# Editing a nanobody against ribosomal protein uL24

The target was large ribosomal subunit protein uL24 from Malacoplasma.

Target sequence: MQRLKKGDKVRVISGSEKGKEGIILQVFPELNTAQVEGVNVRKRHKKANQENQEGGIVDIAVPLNMSKLALIDNKAKGKTTRIKYGFDKNNKKVRISKISNSEIGSK

Starting nanobody, numbered sequentially rather than by an antibody scheme: QVQLVESGGGLVQPGGSLRLSCAASGFTFSNSFMIWVRQAPGKGPEWIAYIYGDIKENRDDSTKGRFTISRDNAKNTLYLQMTSLKPEDTALYYCARLSIYGGPRVYRGPGTQVTVSS

Predicted complex (target, then binder):
């Protein structure tokens, strides 16, 4: 089971992007990387084409190593947390915050 | 069908140089997010560098200044120029295409072995 998933809120804990927060847009498990909204953003010059005659500059969130990311626990006042694994009432394996002991992604 | 085939690996002395190639087919190469990754035995994959459109960056501090990613869109080929090679650079090197929009997909080649030894 992946530690971090699409839709998780995370904080960057090391490197040049340290301190930034965002929602995971995609996870690339094979590379241990994730694309995080608003993190590692680069501008790309898009050339004009037949459909879009204007071209322009577009923002791209470049994936970063998930070892640089920590999960934010909304139930612990937005603190970053490590996780443990448990089971819900339907016997499905779930992620549980070590700080709040709440299932990640529950209300 | 996406196909990626690496070449140019081999045995090289410390301090030497190699240029790896990655021949691509089955997708629009010039507009793809392309990367080089290396993996030594018993270690996880290590992202070296990427190229996407006119953007390229080395993402690995240990190879920064020694390894340079580039591509030739007319030949559908990605390159990794390696210089000042060290024994710790010994690894399987592979290229990959990342789908950064839509579902998560990593399309990689089988890799080419680089061995740096005296």
């Amino acid at each position: 089971m992946q530690r971090l998933k699409k839709g998780d809120k995370v904080r960057v804990i090391s490197g040049s992007e340290k301190g930034k927060e965002g929602i995971i847009l995609q996870v690339f498990p094979e590379l241990n990387t994730a694309q995080v909204e608003g993190v590692n953003v680069r501008k790309r010059h898009k050339k004009a084409n037949q459909e879009n005659q204007e071209g322009g500059i577009v923002d791209i969130a470049v994936p970063l190593n998930m070892s640089k990311l920590a999960l934010i626990d909304n139930k612990a006042k937005g603190k970053t947390t490590r996780i443990k694994y448990g089971f819900d009432k339907n016997n499905k394996k779930v992620r549980i915050s070590k700080i709040s002991n709440s299932e990640i992604g529950s209300k | 069908q996406v196909q990626l085939v690496e070449s140019g690996g081999g045995l090289v002395q410390p301090g030497g140089s190699l240029r790896l190639s990655c021949a691509a087919s089955g997708f629009t190469f010039s507009n793809s997010f392309m990367i080089w990754v290396r993996q030594a035995p018993g270690k996880g994959p290590e992202w070296i560098a990427y190229i996407y459109g006119d953007i390229k960056e080395n993402r690995d501090d240990s190879t920064k200044g020694r390894f340079t990613i580039s591509r030739d869109n007319a030949k559908n080929t990605l390159y990794l120029q390696m210089t000042s090679l060290k024994p710790e650079d010994t690894a399987l090197y592979y290229c990959a295409r990342l789908s950064i929009y839509g579902g998560p997909r990593v399309y990689r080649g089988p890799g080419t072995q680089v061995t740096v030894s005296s």

Every structure and binding effect below came from computation, and none was measured.

## 1. S99->G

The binder's S99, in CDR3, made a backbone hydrogen bond to target Q26. According to the prediction, S99->G made the binder better at holding the target, and the edit was carried forward.

Glycine kept that bond. Binder D54 gained contacts with target H45, and binder I100 reached target P63, while binder F33 and I55 lost target P63 and R44, respectively. Glycine's backbone freedom may have helped this version of the loop settle.

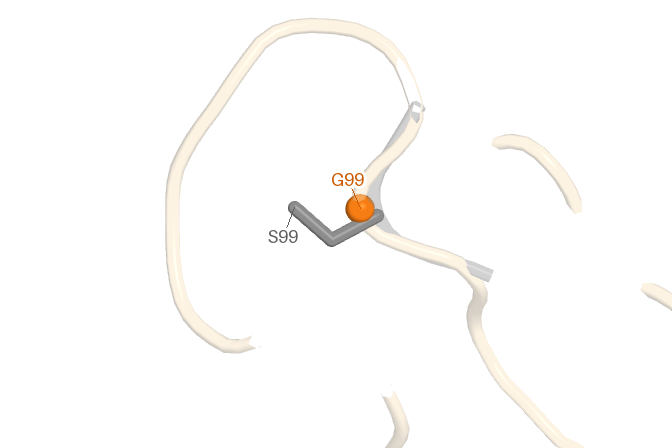
S99->G, with the old side chain gray and the new orange; target residues, blue in other close-ups, are too distant to be drawn. Only one of the repeated predictions is pictured each time, with dashes for its possible hydrogen bonds; the text goes by what most predictions agree on, which may be fewer bonds.

## 2. R105->W

Binder R105, also in CDR3, rested against target F28. When modeled, R105->W appeared to leave binding essentially unaffected, so arginine stayed.

Tryptophan found no lasting contact, and gains and losses elsewhere may have balanced out. Placing an aromatic residue near a target ring did not ensure that the two would stack.

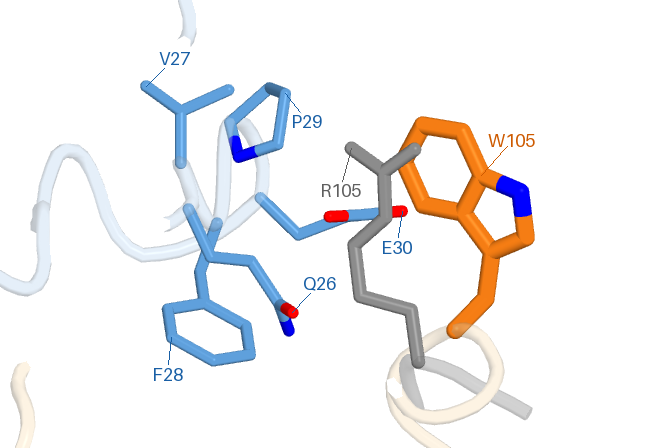
R105->W beside target Q26, V27, F28, P29 and E30.

## 3. E57->D

In CDR2, binder E57 formed a salt bridge with target R42. When E57->D was introduced into the best design so far, predicted binding held about steady, and the edit was dropped.

Aspartate, one methylene shorter, only grazed R42, while binder F33 regained target P63. Either the salt bridge contributed little or the recovered packing offset its loss.

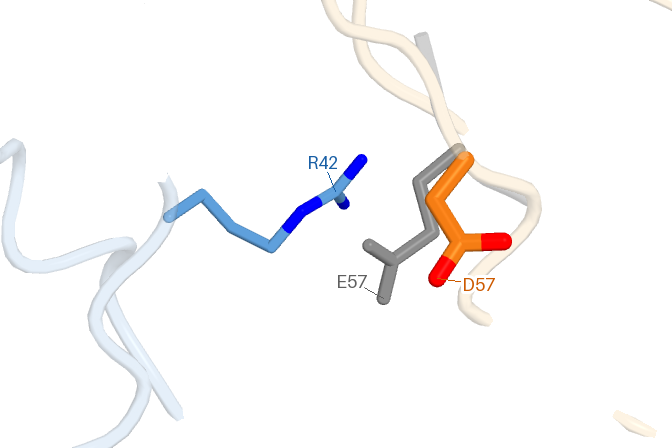
E57->D beside target R42.

## 4. R59->Y

Binder R59, in CDR2, hydrogen-bonded to the backbone of target P63. Against a design carrying R59->Y, the best design so far was predicted to be much the better binder, and it stayed.

Tyrosine kept the bond. Binder I35 lost target L31 and binder D54 lost its bond to the target H45 backbone, but other contacts appeared, so the contacts did not readily explain so large a drop. Arginine's charge or flexibility may have mattered.

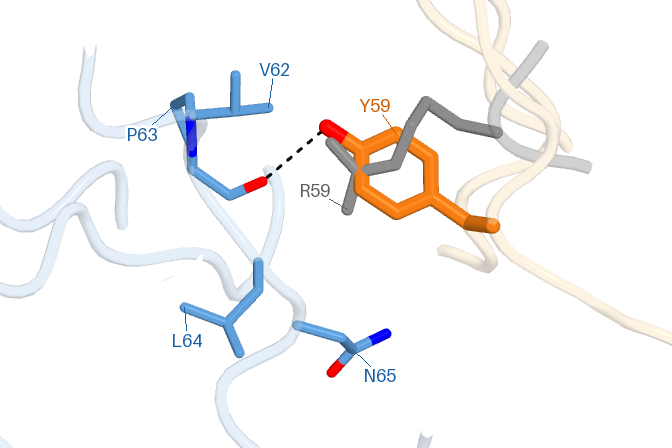
R59->Y beside target V62, P63, L64 and N65.

## 5. S30->E, I55->V and R59->Y

Binder S30 in CDR1 brushed target R44, binder I55 in CDR2 leaned on target R42, and binder R59 bonded to the target P63 backbone. Following S30->E, I55->V and R59->Y, the complex was predicted to be far less stable, and all three were discarded.

The binder could not be placed reliably, leaving no contacts to interpret. R59->Y had been damaging alone and may have been enough; the effects of the other edits could not be separated.

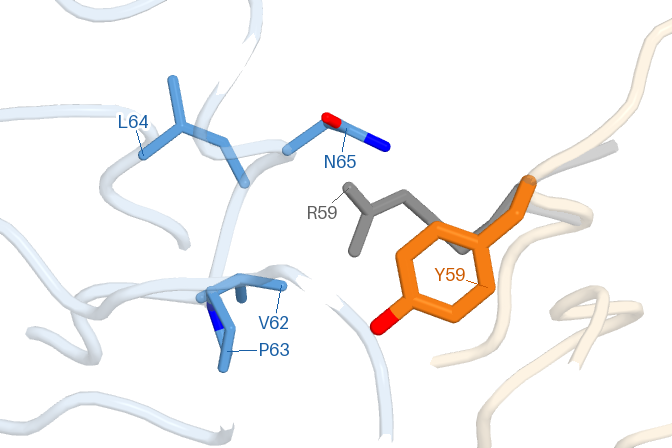
R59->Y, with the variant laid onto the earlier design's pose, near target V62 through N65.

## 6. P104->G

Binder P104, in CDR3, had no persistent contact with the target. By the prediction, P104->G gave the binder a better hold, and it joined S99->G in the best design so far.

Binder G104 and G103 both gained backbone hydrogen bonds to target Q26, as binder I100 did to target Q35. Contact with target P63 passed from binder I100 to F33. Proline restricts the backbone and lacks an amide hydrogen, so removing it probably let the loop fit against Q26.

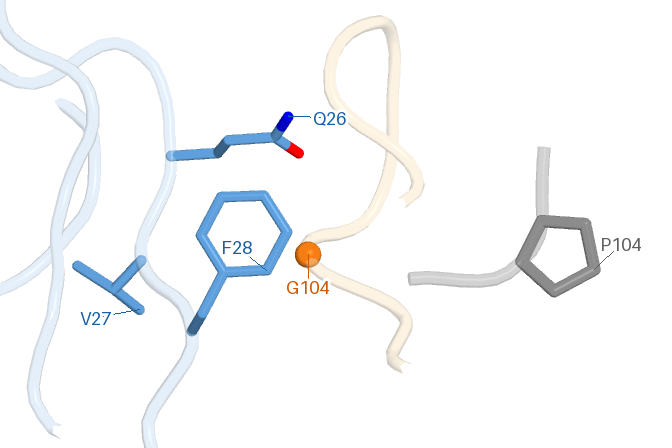
P104->G, with the old binder laid onto the new pose, near target Q26, V27 and F28.

## 7. I55->L

Binder I55 lay against target R42. The edit modeled here was I55->L, which appeared to leave binding about the same and was not kept.

Leucine touched target K43 and R44 as well as R42, and binder V106 picked up target L31. The similarly sized aliphatic side chains seemed interchangeable, despite leucine's broader contact.

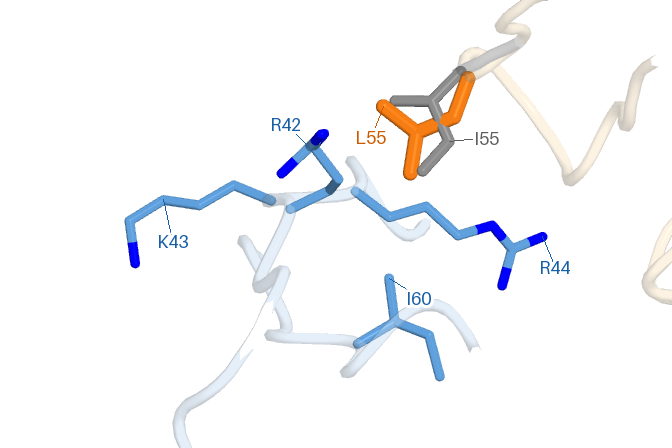
I55->L beside target R42, K43, R44 and I60.

## 8. I55->W

The starting point was again binder I55 against target R42. With I55->W introduced into the best design so far, computed binding declined, so isoleucine remained.

Tryptophan contacted target R42 and K43 and hydrogen-bonded to the K43 backbone. However, neighboring binder D54 lost its hydrogen bonds and packing with target H45. The bulky ring probably gained its contacts at its neighbor's expense.

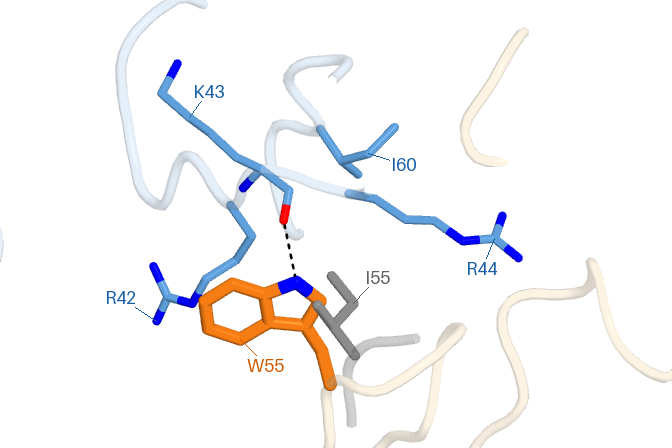
I55->W beside target R42, K43, R44 and I60.

## 9. G99->S

Binder G99 made a backbone hydrogen bond to target Q26. A design with the reversion G99->S was predicted to roughly match the best design so far, which kept its glycine.

Serine preserved the bond, and binder V106 gained target L31. With G104 now in the loop, flexibility at position 99 may have mattered less than in design 1.

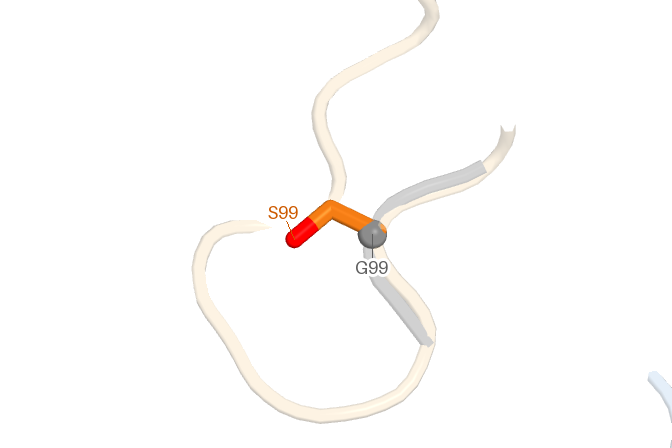
G99->S, with no target residue close enough to be drawn.

## 10. G102->E

Binder G102, in CDR3, only skimmed target Q26. Following G102->E, the modeled complex was about equally stable, and the edit was left out.

Glutamate was just as loosely engaged with Q26. Binder I100 lost its backbone bond to target Q35, and binder Y101 lost target I60, apparently at little net cost.

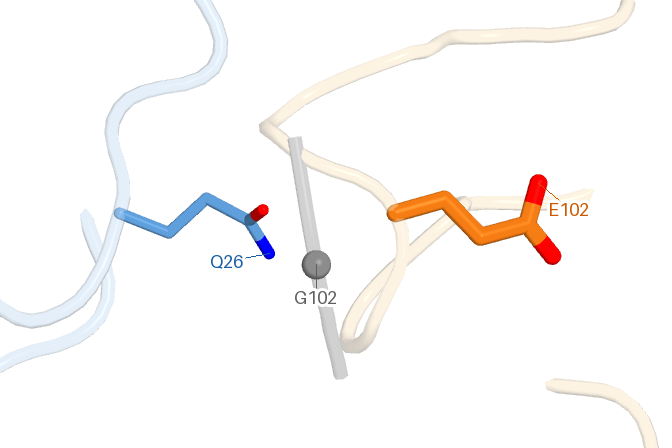
G102->E beside target Q26.

## 11. I55->L, G103->D and V106->T

Binder I55 touched target R42. In CDR3, G103 made a backbone bond to target Q26, and V106 sat against target F28 and E30. According to the prediction, I55->L, G103->D and V106->T together made the binder better at holding the target, and all were carried forward.

L55 stayed on R42, D103 had no stable contact, and T106 hydrogen-bonded to E30. Binder I100 gained packing with target F28 and P63, and binder Y101 with target Q35. Binder G99 and I100 gave up backbone bonds to Q26, and binder F33 left P63.

Threonine resembles valine in shape but offers a hydroxyl, which plausibly suited the target's carboxylate. I55->L alone had been neutral, pointing toward the CDR3 edits, but neither was tested separately.

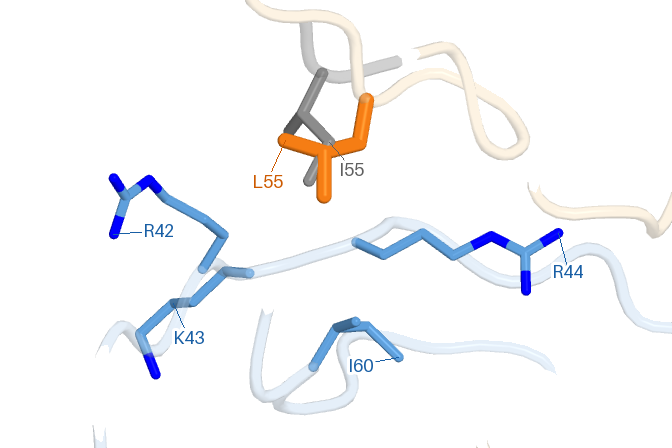
I55->L, one of the combined edits, beside target R42, K43, R44 and I60.

## 12. L55->F

Binder L55 rested on target R42. In the model, L55->F appeared to impair binding, and leucine was retained.

Phenylalanine spread across target R42, K43, R44 and I60. Meanwhile, binder N31 and Y52 lost their hydrogen bonds to R44, and binder D54 lost its bond to the target H45 backbone. As with tryptophan, a ring here seemed to disturb the surrounding polar contacts.

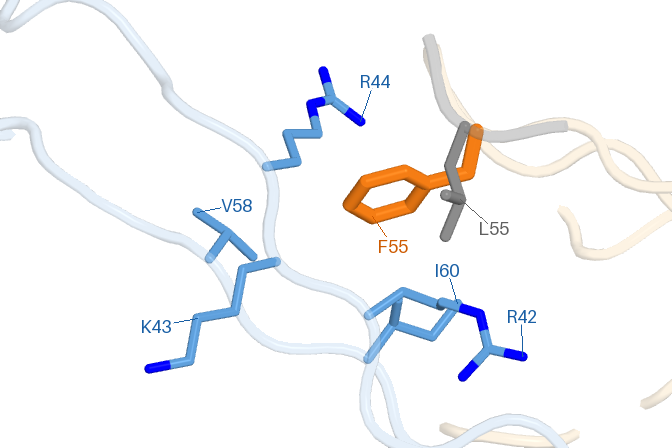
L55->F beside target R42, K43, R44, V58 and I60.

## 13. G53->D, E57->W and R59->W

In the binder's CDR2, G53 grazed target R44, E57 paired with target R42, and R59 bonded to the target P63 backbone. When G53->D, E57->W and R59->W entered the best design so far, predicted binding fell sharply, and none was kept.

No dependable binding pose emerged. Crowding from the tryptophans, altered charges or the loss of glycine's flexibility could each have contributed.

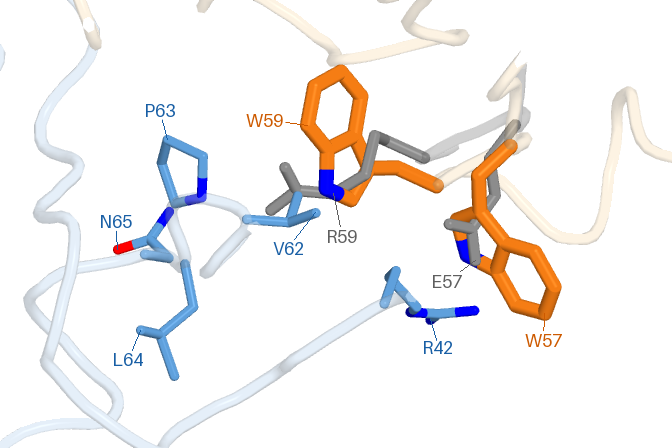
R59->W and E57->W near target R42 and V62 through N65.

## 14. G104->P

By now, binder G104 made only glancing contact with target Q26, V27 and F28. Compared with the reversion G104->P, the best design so far was expected to be by far the better binder, so glycine stayed.

Proline still brushed Q26 and F28. Binder G102 lost its backbone bond to Q26, though binder G99 regained one. Packing was lost between binder Y101 and target Q35, and between binder D54 and target H45. Together with design 6, this suggested that position 104 acted mainly through loop shape.

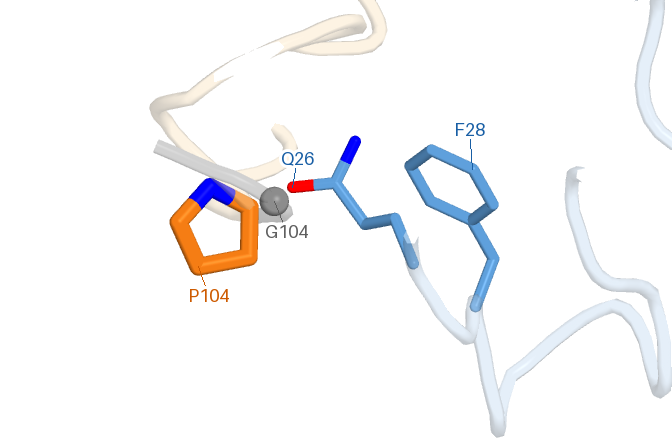
G104->P beside target Q26 and F28.

## 15. Y52->R

Binder Y52, in CDR2, hydrogen-bonded to target R44 and nestled against it and target I60. Following Y52->R, the computed complex was much less stable, and the edit was rejected.

The binder's position became too uncertain to read contacts. The likely problem was trading a well-fitted ring for a positive charge beside the target's basic R42, K43 and R44.

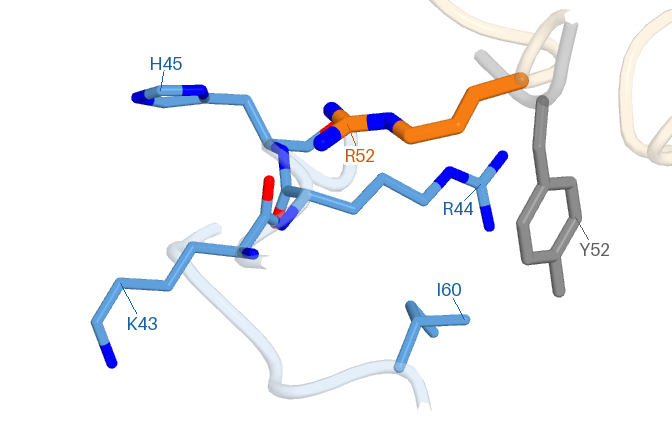
Y52->R, with the variant laid onto the earlier design's pose, near target K43, R44, H45 and I60.

## 16. F29->L

Binder F29, in CDR1, had no consistent target contact. The prediction was that F29->L made the binder neither appreciably better nor worse at holding the target, so phenylalanine stayed.

Leucine did not engage the target either. Binder F33 gained target V62 and P63 while binder N31 lost its bond to target R44, possibly an even trade.

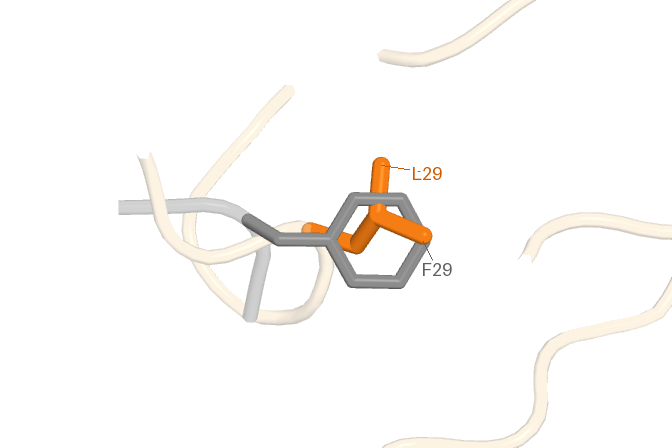
F29->L, with no target residue near enough to be drawn.

## The final design and what the predictions favored

Design 11 was the best overall: QVQLVESGGGLVQPGGSLRLSCAASGFTFSNSFMIWVRQAPGKGPEWIAYIYGDLKENRDDSTKGRFTISRDNAKNTLYLQMTSLKPEDTALYYCARLGIYGDGRTYRGPGTQVTVSS

It carried I55->L, S99->G, G103->D, P104->G and V106->T. It was predicted to bind far better than the starting nanobody, with a confidently modeled interface.

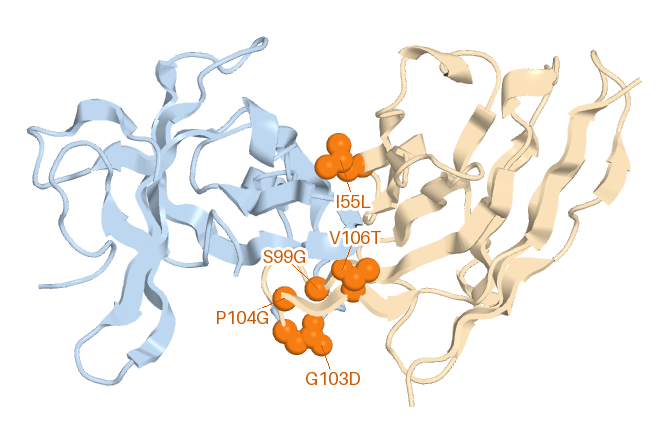
The final complex, with the target pale blue, the binder pale orange and side chains that differ from the start as orange spheres.

Along the target's R42 to H45 stretch, the predictions favored hydrogen bonding with modest bulk. Binder Y52 and N31 bonded to R44, D54 engaged H45, and an aliphatic leucine or isoleucine at 55 met R42. Either acidic residue served at binder position 57, while arginine was strongly preferred to tyrosine at 59.

Hydrophobic binder residues covered another patch: V37 and L98 on target L31, L98 and I100 on target F28, W47 and I100 on target P63, Y50 on target V62, and Y101 on target I60. These were never edited, so their importance was inferred from contacts alone. In CDR3, the clearest preference was glycine over proline at 104. Glycine at 99 helped only in the earlier loop, and T106, facing target E30, was supported only as part of a combination.

The predictions argued against aromatic rings at binder position 55, arginine at 52, tyrosine at 59 and proline at 104. Extra contacts at an edited residue were a poor guide on their own, so check what its neighbors lose.